The target is an HTH luxR-type domain-containing protein from Actinomycetes.

Target sequence: MRPRHHDPLARLTPREREVLESMAQGLTNQAIAAALTVSERAVEKHIGNIFTKLDLPPSDTHHRRVSAVLRLKG

Starting antibody Fv, numbered sequentially along each chain: VH: EVQLVESGGGLVQPGGSLRLSCAASGYTLSGYSTNWVRQAPGKGLEWVGRISLFNGSLQYSGKFKGRFTISADTSKNTAYLQMNSLRAEDTAVYYCARRTELGGGYIDVWGQGTLVTVSS VL: DIQMTQSPSSLSASVGDRVTITCRSSQSLTDDDDDNFLEWYQQKPGKAPKLLIYKASTLQSGVPSRFSGSGSGTDFTLTISSLQPEDFATYYCFQTLHSPFTFGQGTKVEIK

Predicted structure:
């Protein structure tokens, strides 16, 4: 077992993790909102929080949604 | 520094059309939501709609549905408001505004506004 | 559409006064995580609006601490604890939980 000093995935709330897992399934924001029975605005909020917690600033060279999914799978 | 500059306002007759531009500098539109907000002379603020390029959201106040279209051209880092079938009550200063995506967000940058006058 | 009603529509106050502006929405602006999708903006004549407060109570960086926000659900308050001459402006609440997003009608604050 290796020591854990910082684990960004541990910072996600249960709802944020559900949203990230839904993103990993390829769902659109509308589909995520429907599946979780929340508004699209709440999904947008959670995605923004995920990007912040995973240290994913806006980028011209990387799609943050893809980067977030890779962090989940890695 | 982050800036938004609206252009394309002017005098137009009722029934006419006008396209407003919102040129962004210091950031890329693809990371944010761009909102259009208007204010008639002596009146309050009124949300027109938004386009979010990071998630594809495109929404309008129902008051303008069918007459106004919001779009963006990422190669020019510019958002647009196409206004058709203009009426006297559409006379207003039109602002574009950047809304952050963080945690529900807020508007952190406004343009200076461009005046549209619809007069017969 | 969500209706946002501010009270009062206008007021006159002296420098140093405590000023309270209320905003009432026709539906709750609090989501299932207890986040409030309510913002306060200040606008001076001829200028674009400026953000003061977001999430009902979070003060934006650079905004003087005499400004504060409170409330949840349908009832929200902006308070200026000690009115200054530069606070002469119109104040708007703005909700972003329900599309279409809507502003309150504004509250004009005039210095006596």
């Amino acid at each position: 077992m290796r020591p854990r000093h910082h684990d960004p995935l541990a910072r996600l709330t249960p709802r944020e993790r559900e949203v990230l897992e839904s993103m990993a399934q390829g769902l659109t924001n509308q589909a995520i909102a429907a599946a979780l029975t929340v508004s699209e605005r709440a999904v947008e909020k959670h995605i923004g929080n995920i990007f912040t917690k995973l240290d994913l600033p806006p980028s011209d060279t990387h799609h943050r949604r893809v980067s977030a999914v890779l962090r989940l799978k890695g | 520094e982050v800036q938004l500059v609206e252009s394309g306002g002017g005098l137009v007759q009722p029934g006419g059309s006008l396209r407003l531009s919102c040129a962004a500098s210091g950031y890329t539109l693809s990371g944010y939501s761009t909102n259009w907000v208007r204010q008639a002379p002596g009146k309050g603020l009124e949300w027109v709609g938004r386009i979010s390029l990071f998630n594809g959201s495109l929404q309008y106040s129902g008051k303008f549905k069918g007459r106004f279209t919001i779009s963006a051209d990422t190669s020019k880092n510019t958002a647009y408001l196409q206004m058709n079938s203009l009426r006297a009550e559409d006379t207003a200063v039109y602002y574009c505004a950047r809304r952050t995506e963080l945690g529900g967000g807020y508007i952190d940058v406004w343009g200076q506004g461009t005046l549209v006058t619809v007069s017969s | 559409d969500i209706q946002m009603t501010q009270s009062p529509s206008s007021l006159s106050a002296s420098v140093g006064d405590r000023v309270t502006i209320t905003c009432r929405s026709s539906q709750s602006l609090t989501d299932d995580d207890d986040d409030n999708f309510l913002e306060w903006y200040q606008q001076k004549p001829g200028k674009a609006p400026k953000l003061l407060i977001y999430k009902a109570s979070t003060l934006q960086s650079g905004v003087p601490s005499r400004f504060s926000g409170s409330g949840s659900g349908t009832d929200f308050t902006l308070t200026i604890s000690s009115l200054q001459p530069e606070d002469f402006a119109t104040y708007y609440c703005f909700q972003t939980l329900h599309s279409p997003f809507t502003f309150g009608q504004g509250t004009k604050v005039e210095i006596k």

All structures and binding outcomes here are computed predictions, not measurements.

What happens when the starting design takes heavy S30P, heavy E101W and light D31N?

Predicted binding is greatly reduced. The edits remove salt bridges from heavy Glu101 to target Arg64 and from light Asp31 to target Lys45, while heavy Ser30 only grazes the target. The lost charges may matter, but the variant cannot be placed reliably, so its contacts are unknown.

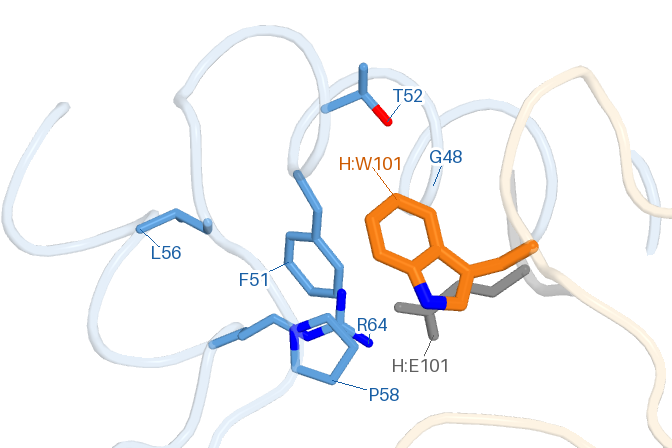
Heavy E101W overlaid on the earlier pose near target Phe51 and Arg64, with the old side chain gray, the new one orange and target residues blue. Here and below, any dashes link polar atoms that lie close in one sampled model; the text follows the consensus of the predictions, so the two can differ.

How do heavy L102T, heavy G103S and light F37M fare?

They rank lower than the start. Both original heavy residues make only slight contact, whereas light Phe37 lies against target Arg41 and Lys45. Flexible methionine may replace that ring poorly, though no dependable structure confirms it.

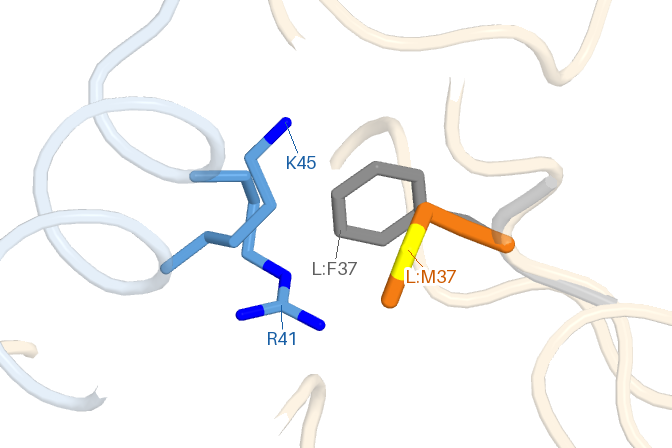
Light F37M overlaid on the earlier pose beside target Arg41 and Lys45.

What about heavy L102N, heavy G104Q and light D33Y?

This step is expected to hurt. Light Asp33 pairs with target Lys45 and hydrogen-bonds to target His46, and the backbone of heavy Gly104 bonds to target Arg41. Tyrosine removes a charge and glutamine restricts the backbone, but the resulting contacts are uncertain.

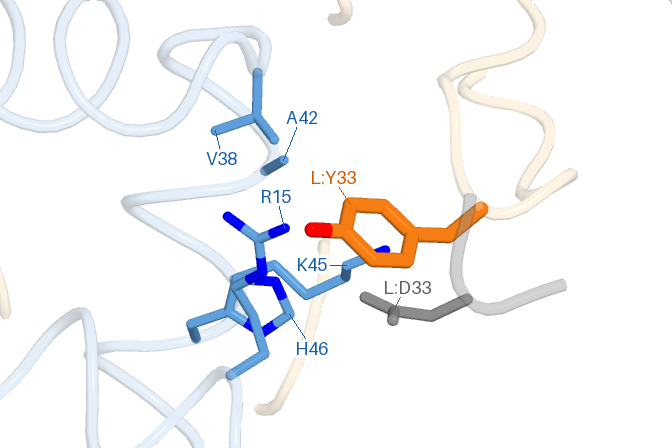
Light D33Y with target Arg15, Lys45 and His46.

Do heavy L102H, light D31N and light D35F make a difference?

They are predicted to diminish binding sharply. Both light aspartates form salt bridges with target Lys45, which neutral replacements cannot do. That is a plausible cause, although the variant has no clear placement.

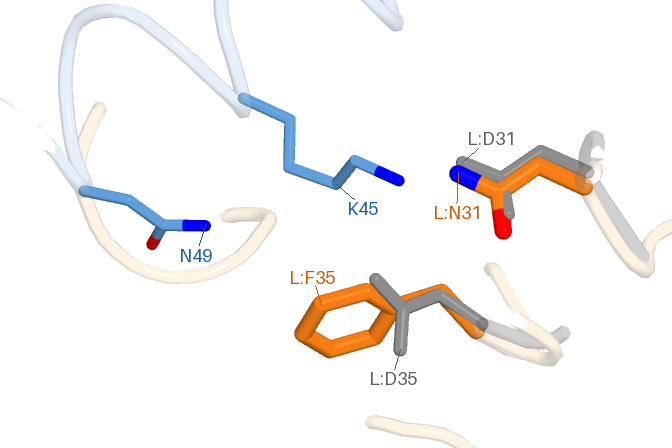
Light D31N and D35F overlaid on the earlier pose near target Lys45 and Asn49.

Where do heavy E101V, heavy L102I and light D33E lead?

The result is inferior by the score, and its contacts are unresolved. Isoleucine stays hydrophobic and glutamate stays acidic, so suspicion falls on valine, which gives up the charge facing target Arg64. The milder edits could also contribute.

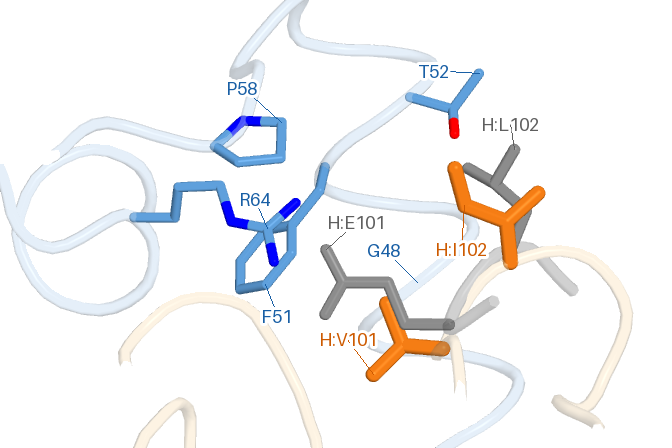
Heavy E101V and L102I with target Phe51, Thr52 and Arg64.

What comes of heavy G31W, heavy L102Q and light F37K?

The variant ranks far lower, with no trustworthy bound structure. Tryptophan adds bulk where heavy Gly31 skims target Pro58 and Arg64, and lysine puts a positive charge where light Phe37 meets target Arg41 and Lys45. Crowding and repulsion are both possible.

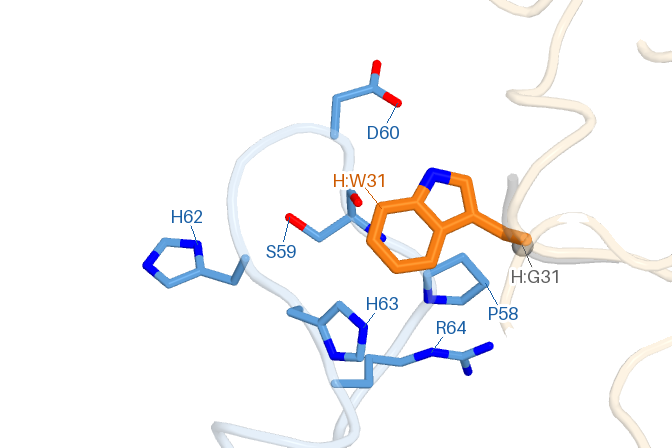
Heavy G31W overlaid on the earlier pose near target Pro58, Asp60 and Arg64.

How does the design respond to heavy N55S, heavy E101T and light D31Y?

Predicted binding is much reduced. Serine shortens the side chain that hydrogen-bonds to target Glu44, and the acids facing target Arg64 and Lys45 go, as in the first step. That parallel suggests a cost to losing them together, though the new geometry is unknown.

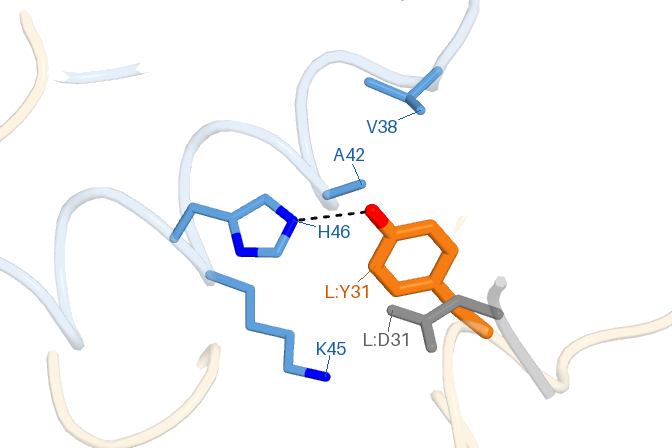
Light D31Y with target Val38, Ala42, Lys45 and His46.

What is the effect of heavy F54V with light D33W?

The pair is expected to hurt. Valine replaces a ring resting on target Ile47 and Phe51, and tryptophan replaces an acid engaging target Lys45 and His46. No reliable pose emerges, and the two effects cannot be separated.

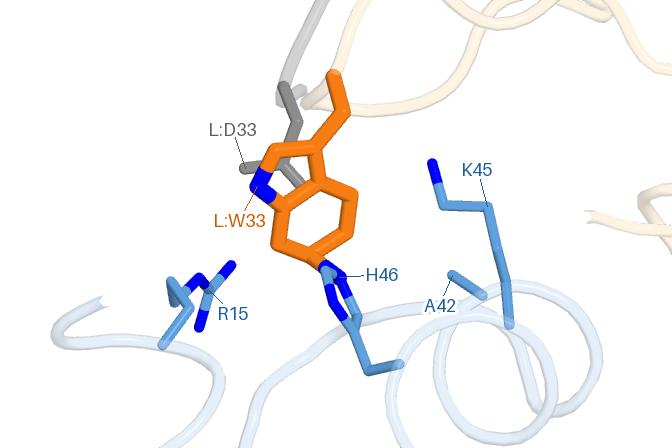
Light D33W with target Arg15, Lys45 and His46.

What about heavy F54S, heavy G56E and light L29I?

Together they are predicted to boost binding, and all three carry forward in the best design so far. Heavy Ser54 gives up the packing on target Ile47 and Phe51 and just brushes target Arg64. The other edited positions have no stable contact before or after.

Elsewhere, heavy Asn55 switches its hydrogen bond from target Glu44 to Asn29, heavy Leu102 settles against target Asn49, and light Asp32 meets target Val38. Heavy Ser57 loses its bond to target Glu44. The interface seems to resettle, but these contacts do not clearly explain the gain.

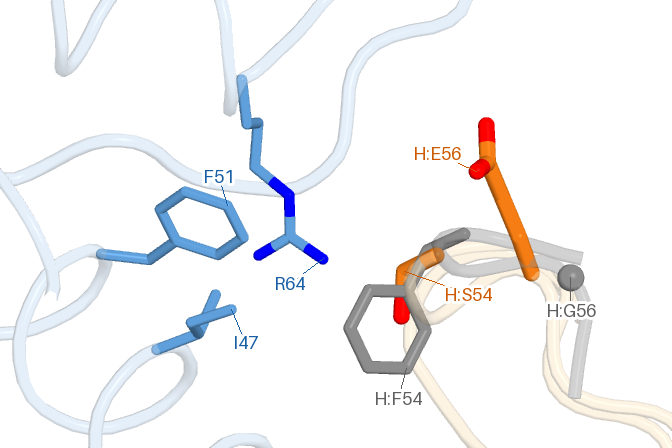
Heavy F54S and G56E with target Ile47, Phe51 and Arg64.

From there, how do heavy S54V, heavy G104E and light L97V fare?

They rank lower. Heavy Val54 gains packing on target Phe51, but heavy Glu104 lacks glycine's backbone hydrogen bond to target Arg41, and heavy Glu101 loses its bridge to target Arg64. Light position 97 stays marginal. The polar losses may outweigh the hydrophobic gain.

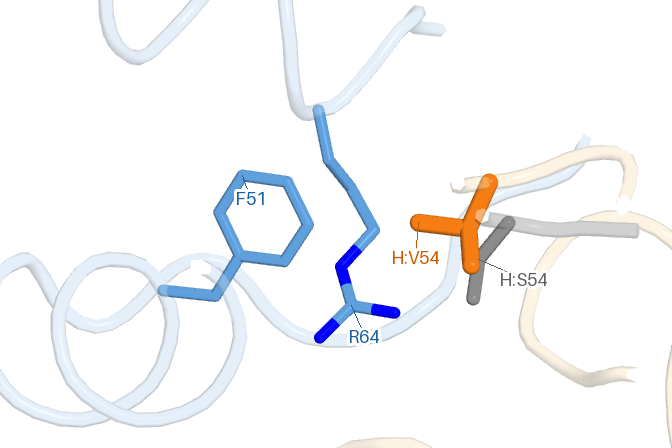
Heavy S54V with target Phe51 and Arg64.

What do three tyrosines do, as heavy R50Y, heavy E101Y and light F37Y?

The variant is far inferior by the score. Heavy Tyr50 offers target Glu44 a hydrogen bond in place of a salt bridge, and heavy Tyr101 trades the bridge to target Arg64 for glancing contact. Light Tyr37 still rests on target Arg41, so the lost charge pairs seem the likelier cause.

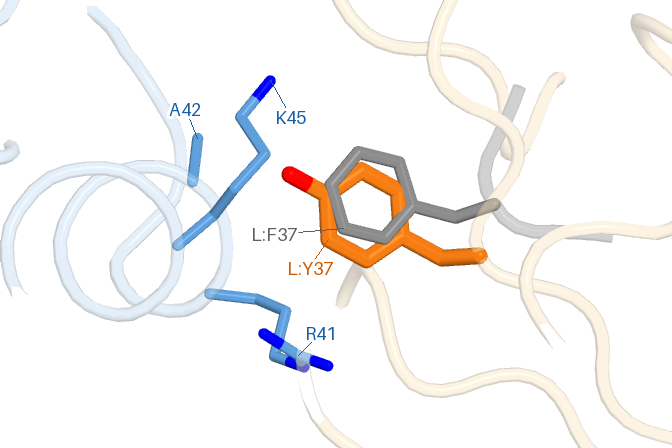
Light F37Y with target Arg41, Ala42 and Lys45.

What follows from heavy G31D, heavy E101V and light D35K?

This step is expected to hurt considerably. Valine removes the partner of target Arg64, and lysine reverses a charge paired with target Lys45, probably creating repulsion. The added heavy Asp31 apparently cannot compensate, though the variant's placement is uncertain.

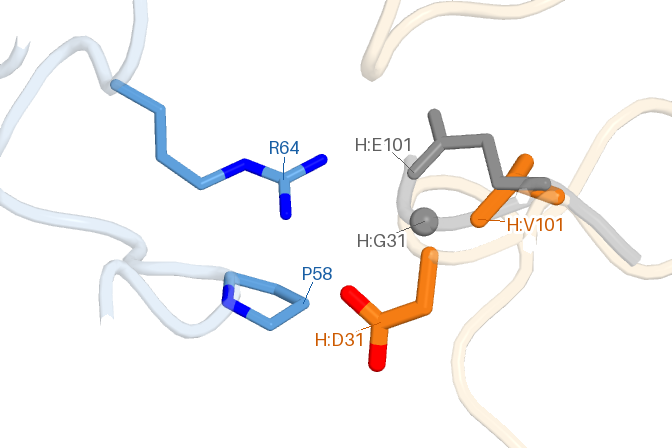
Heavy G31D and E101V with target Pro58 and Arg64.

Where do heavy N55L, heavy L102T and light F101W lead?

Predicted binding is improved, and this becomes the best design so far. Heavy Leu55 bonds to target Asn29 through its backbone and extends asparagine's packing on target Glu44 to Ile47. Heavy Thr102 gives up leucine's contact with target Asn49 but stays against target Thr52, adding a hydrogen bond that suits two hydroxyl-bearing residues. Light Trp101, like phenylalanine, lies against target Arg41.

Nearby, heavy Glu56 gains a salt bridge to target Arg65, and heavy Ser57 regains its bond to target Glu44. No single edit can take the credit.

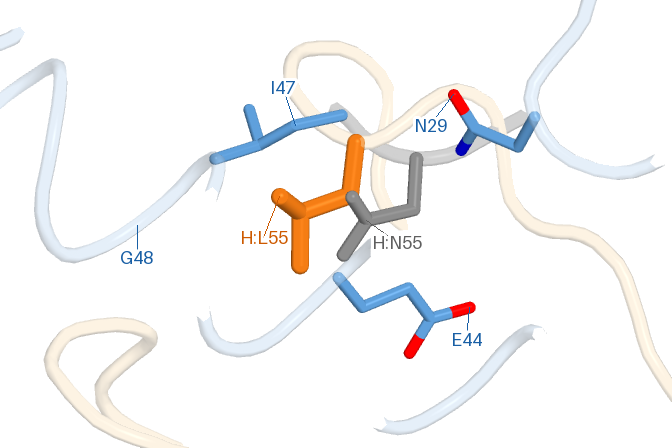
Heavy N55L with target Asn29, Glu44 and Ile47.

What happens with heavy G103D and light D32Y?

The pair is superior by the score and joins the best design so far. Light Asp32 only skims target Thr37 and Val38, whereas tyrosine covers target Arg15, Val38 and Ala42 and hydrogen-bonds to Arg15 and His46. A ring with a polar tip seems well suited to this mixed surface.

Heavy Asp103 keeps glycine's backbone bond to target Asn49 and adds side-chain bonding and packing there, while light Asp31 gains a bond to target Ser39. The combined gain comes despite heavy Glu101 losing its bridge to target Arg64 and light Asp33 its bond to target His46.

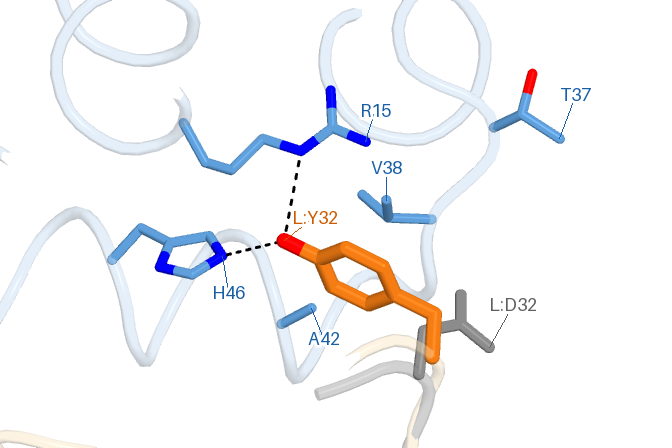
Light D32Y with target Arg15, Val38, Ala42 and His46.

How do heavy R50S and heavy D103L compare?

They rank far lower. Neither new residue holds a lasting contact, so the salt bridge to target Glu44 and the bonds to target Asn49 vanish, and heavy Thr102 leaves target Thr52. Removing the like-charge encounter between heavy Arg50 and target Arg41 apparently does not make up for this.

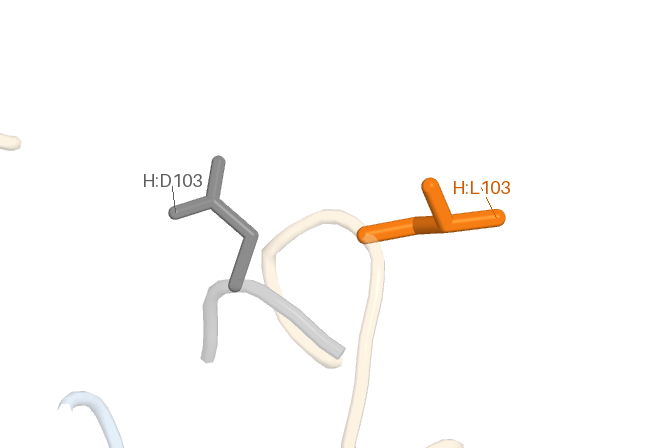
Heavy D103L, with the old binder overlaid on the new pose and no target residue near enough to draw.

What comes of heavy S30G, light D31Q and light Y32G?

They are predicted to diminish binding greatly. Light Gln31 preserves the bond to target Ser39, and heavy Ser30 has little contact to lose. Light Gly32, however, keeps none of tyrosine's contacts, probably the main cost. Heavy Asp103 also loosens its hold on target Asn49.

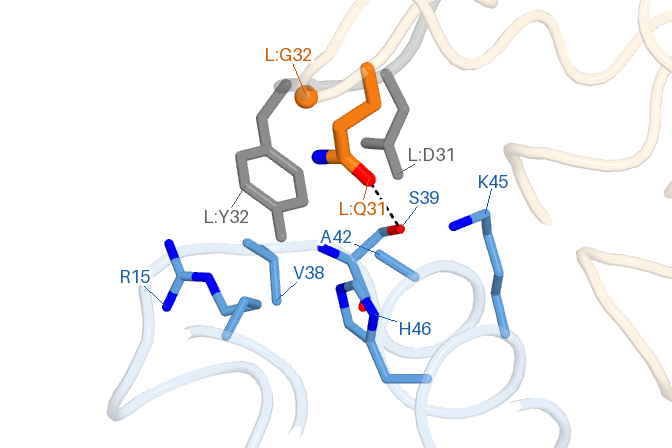
Light Y32G and D31Q with target Arg15, Val38, Ser39 and His46.

What is the effect of heavy G104L, light Y32L and light D33Y?

Predicted binding is reduced. Light Tyr33 takes over the bonds to target Arg15 and His46 but sacrifices aspartate's salt bridge to target Lys45, and light Leu32 retains only target Val38. Heavy Leu104 keeps the backbone bond to target Arg41 and adds packing on Lys45, yet heavy Thr102 loses target Thr52 and heavy Asp103 its backbone bond to target Asn49. The added bulk may disturb that loop.

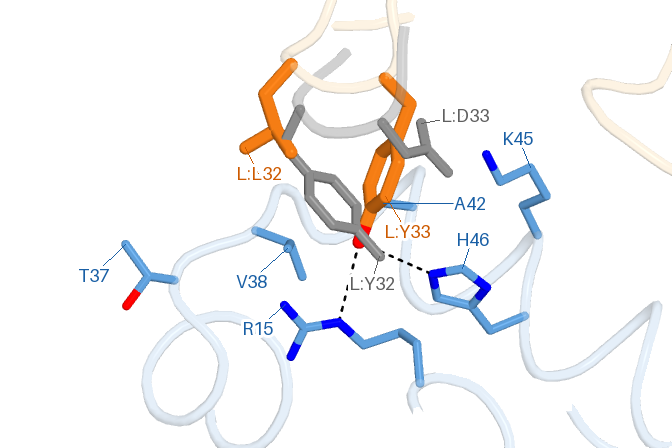
Light D33Y and Y32L with target Arg15, Val38, Lys45 and His46.

The overall best design carries heavy F54S, N55L, G56E, L102T and G103D with light L29I, D32Y and F101W. It ranks far higher than the start, and its interface is predicted with moderate confidence.

Final sequence: VH: EVQLVESGGGLVQPGGSLRLSCAASGYTLSGYSTNWVRQAPGKGLEWVGRISLSLESLQYSGKFKGRFTISADTSKNTAYLQMNSLRAEDTAVYYCARRTETDGGYIDVWGQGTLVTVSS VL: DIQMTQSPSSLSASVGDRVTITCRSSQSITDYDDDNFLEWYQQKPGKAPKLLIYKASTLQSGVPSRFSGSGSGTDFTLTISSLQPEDFATYYCFQTLHSPWTFGQGTKVEIK

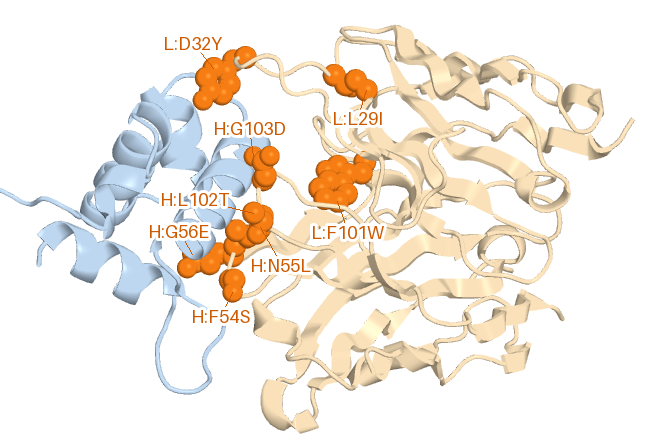
The final complex, with the target pale blue, the binder pale orange and side chains that differ from the start as orange spheres.

What does this target want from a binder?

On the light chain, the predictions favor aspartates at 33 and 35 for target Lys45, aspartate at 31 for target Ser39, and tyrosine at 32 for the target patch around Arg15, Val38 and His46. Target Arg41 is held by aromatic rings at light 37 and 101, with hydrogen bonds from light Thr96 and the backbone of heavy Gly104.

On the heavy chain, they favor Arg50 and Ser57 for target Glu44, a small Ser54 by target Arg64, hydrophobic Leu55 against target Ile47, and acidic Glu56 for target Arg65. Polar heavy Thr102 and Asp103 match target Thr52 and Asn49.

The predictions argue against stripping the acids around target Lys45, shrinking light Tyr32, enlarging heavy Gly104, or replacing heavy Arg50. Every variant lacking heavy Glu101 also ranks lower, although its salt bridge is absent from the final design. Because the edits always come in groups, each preference at a single position remains an inference.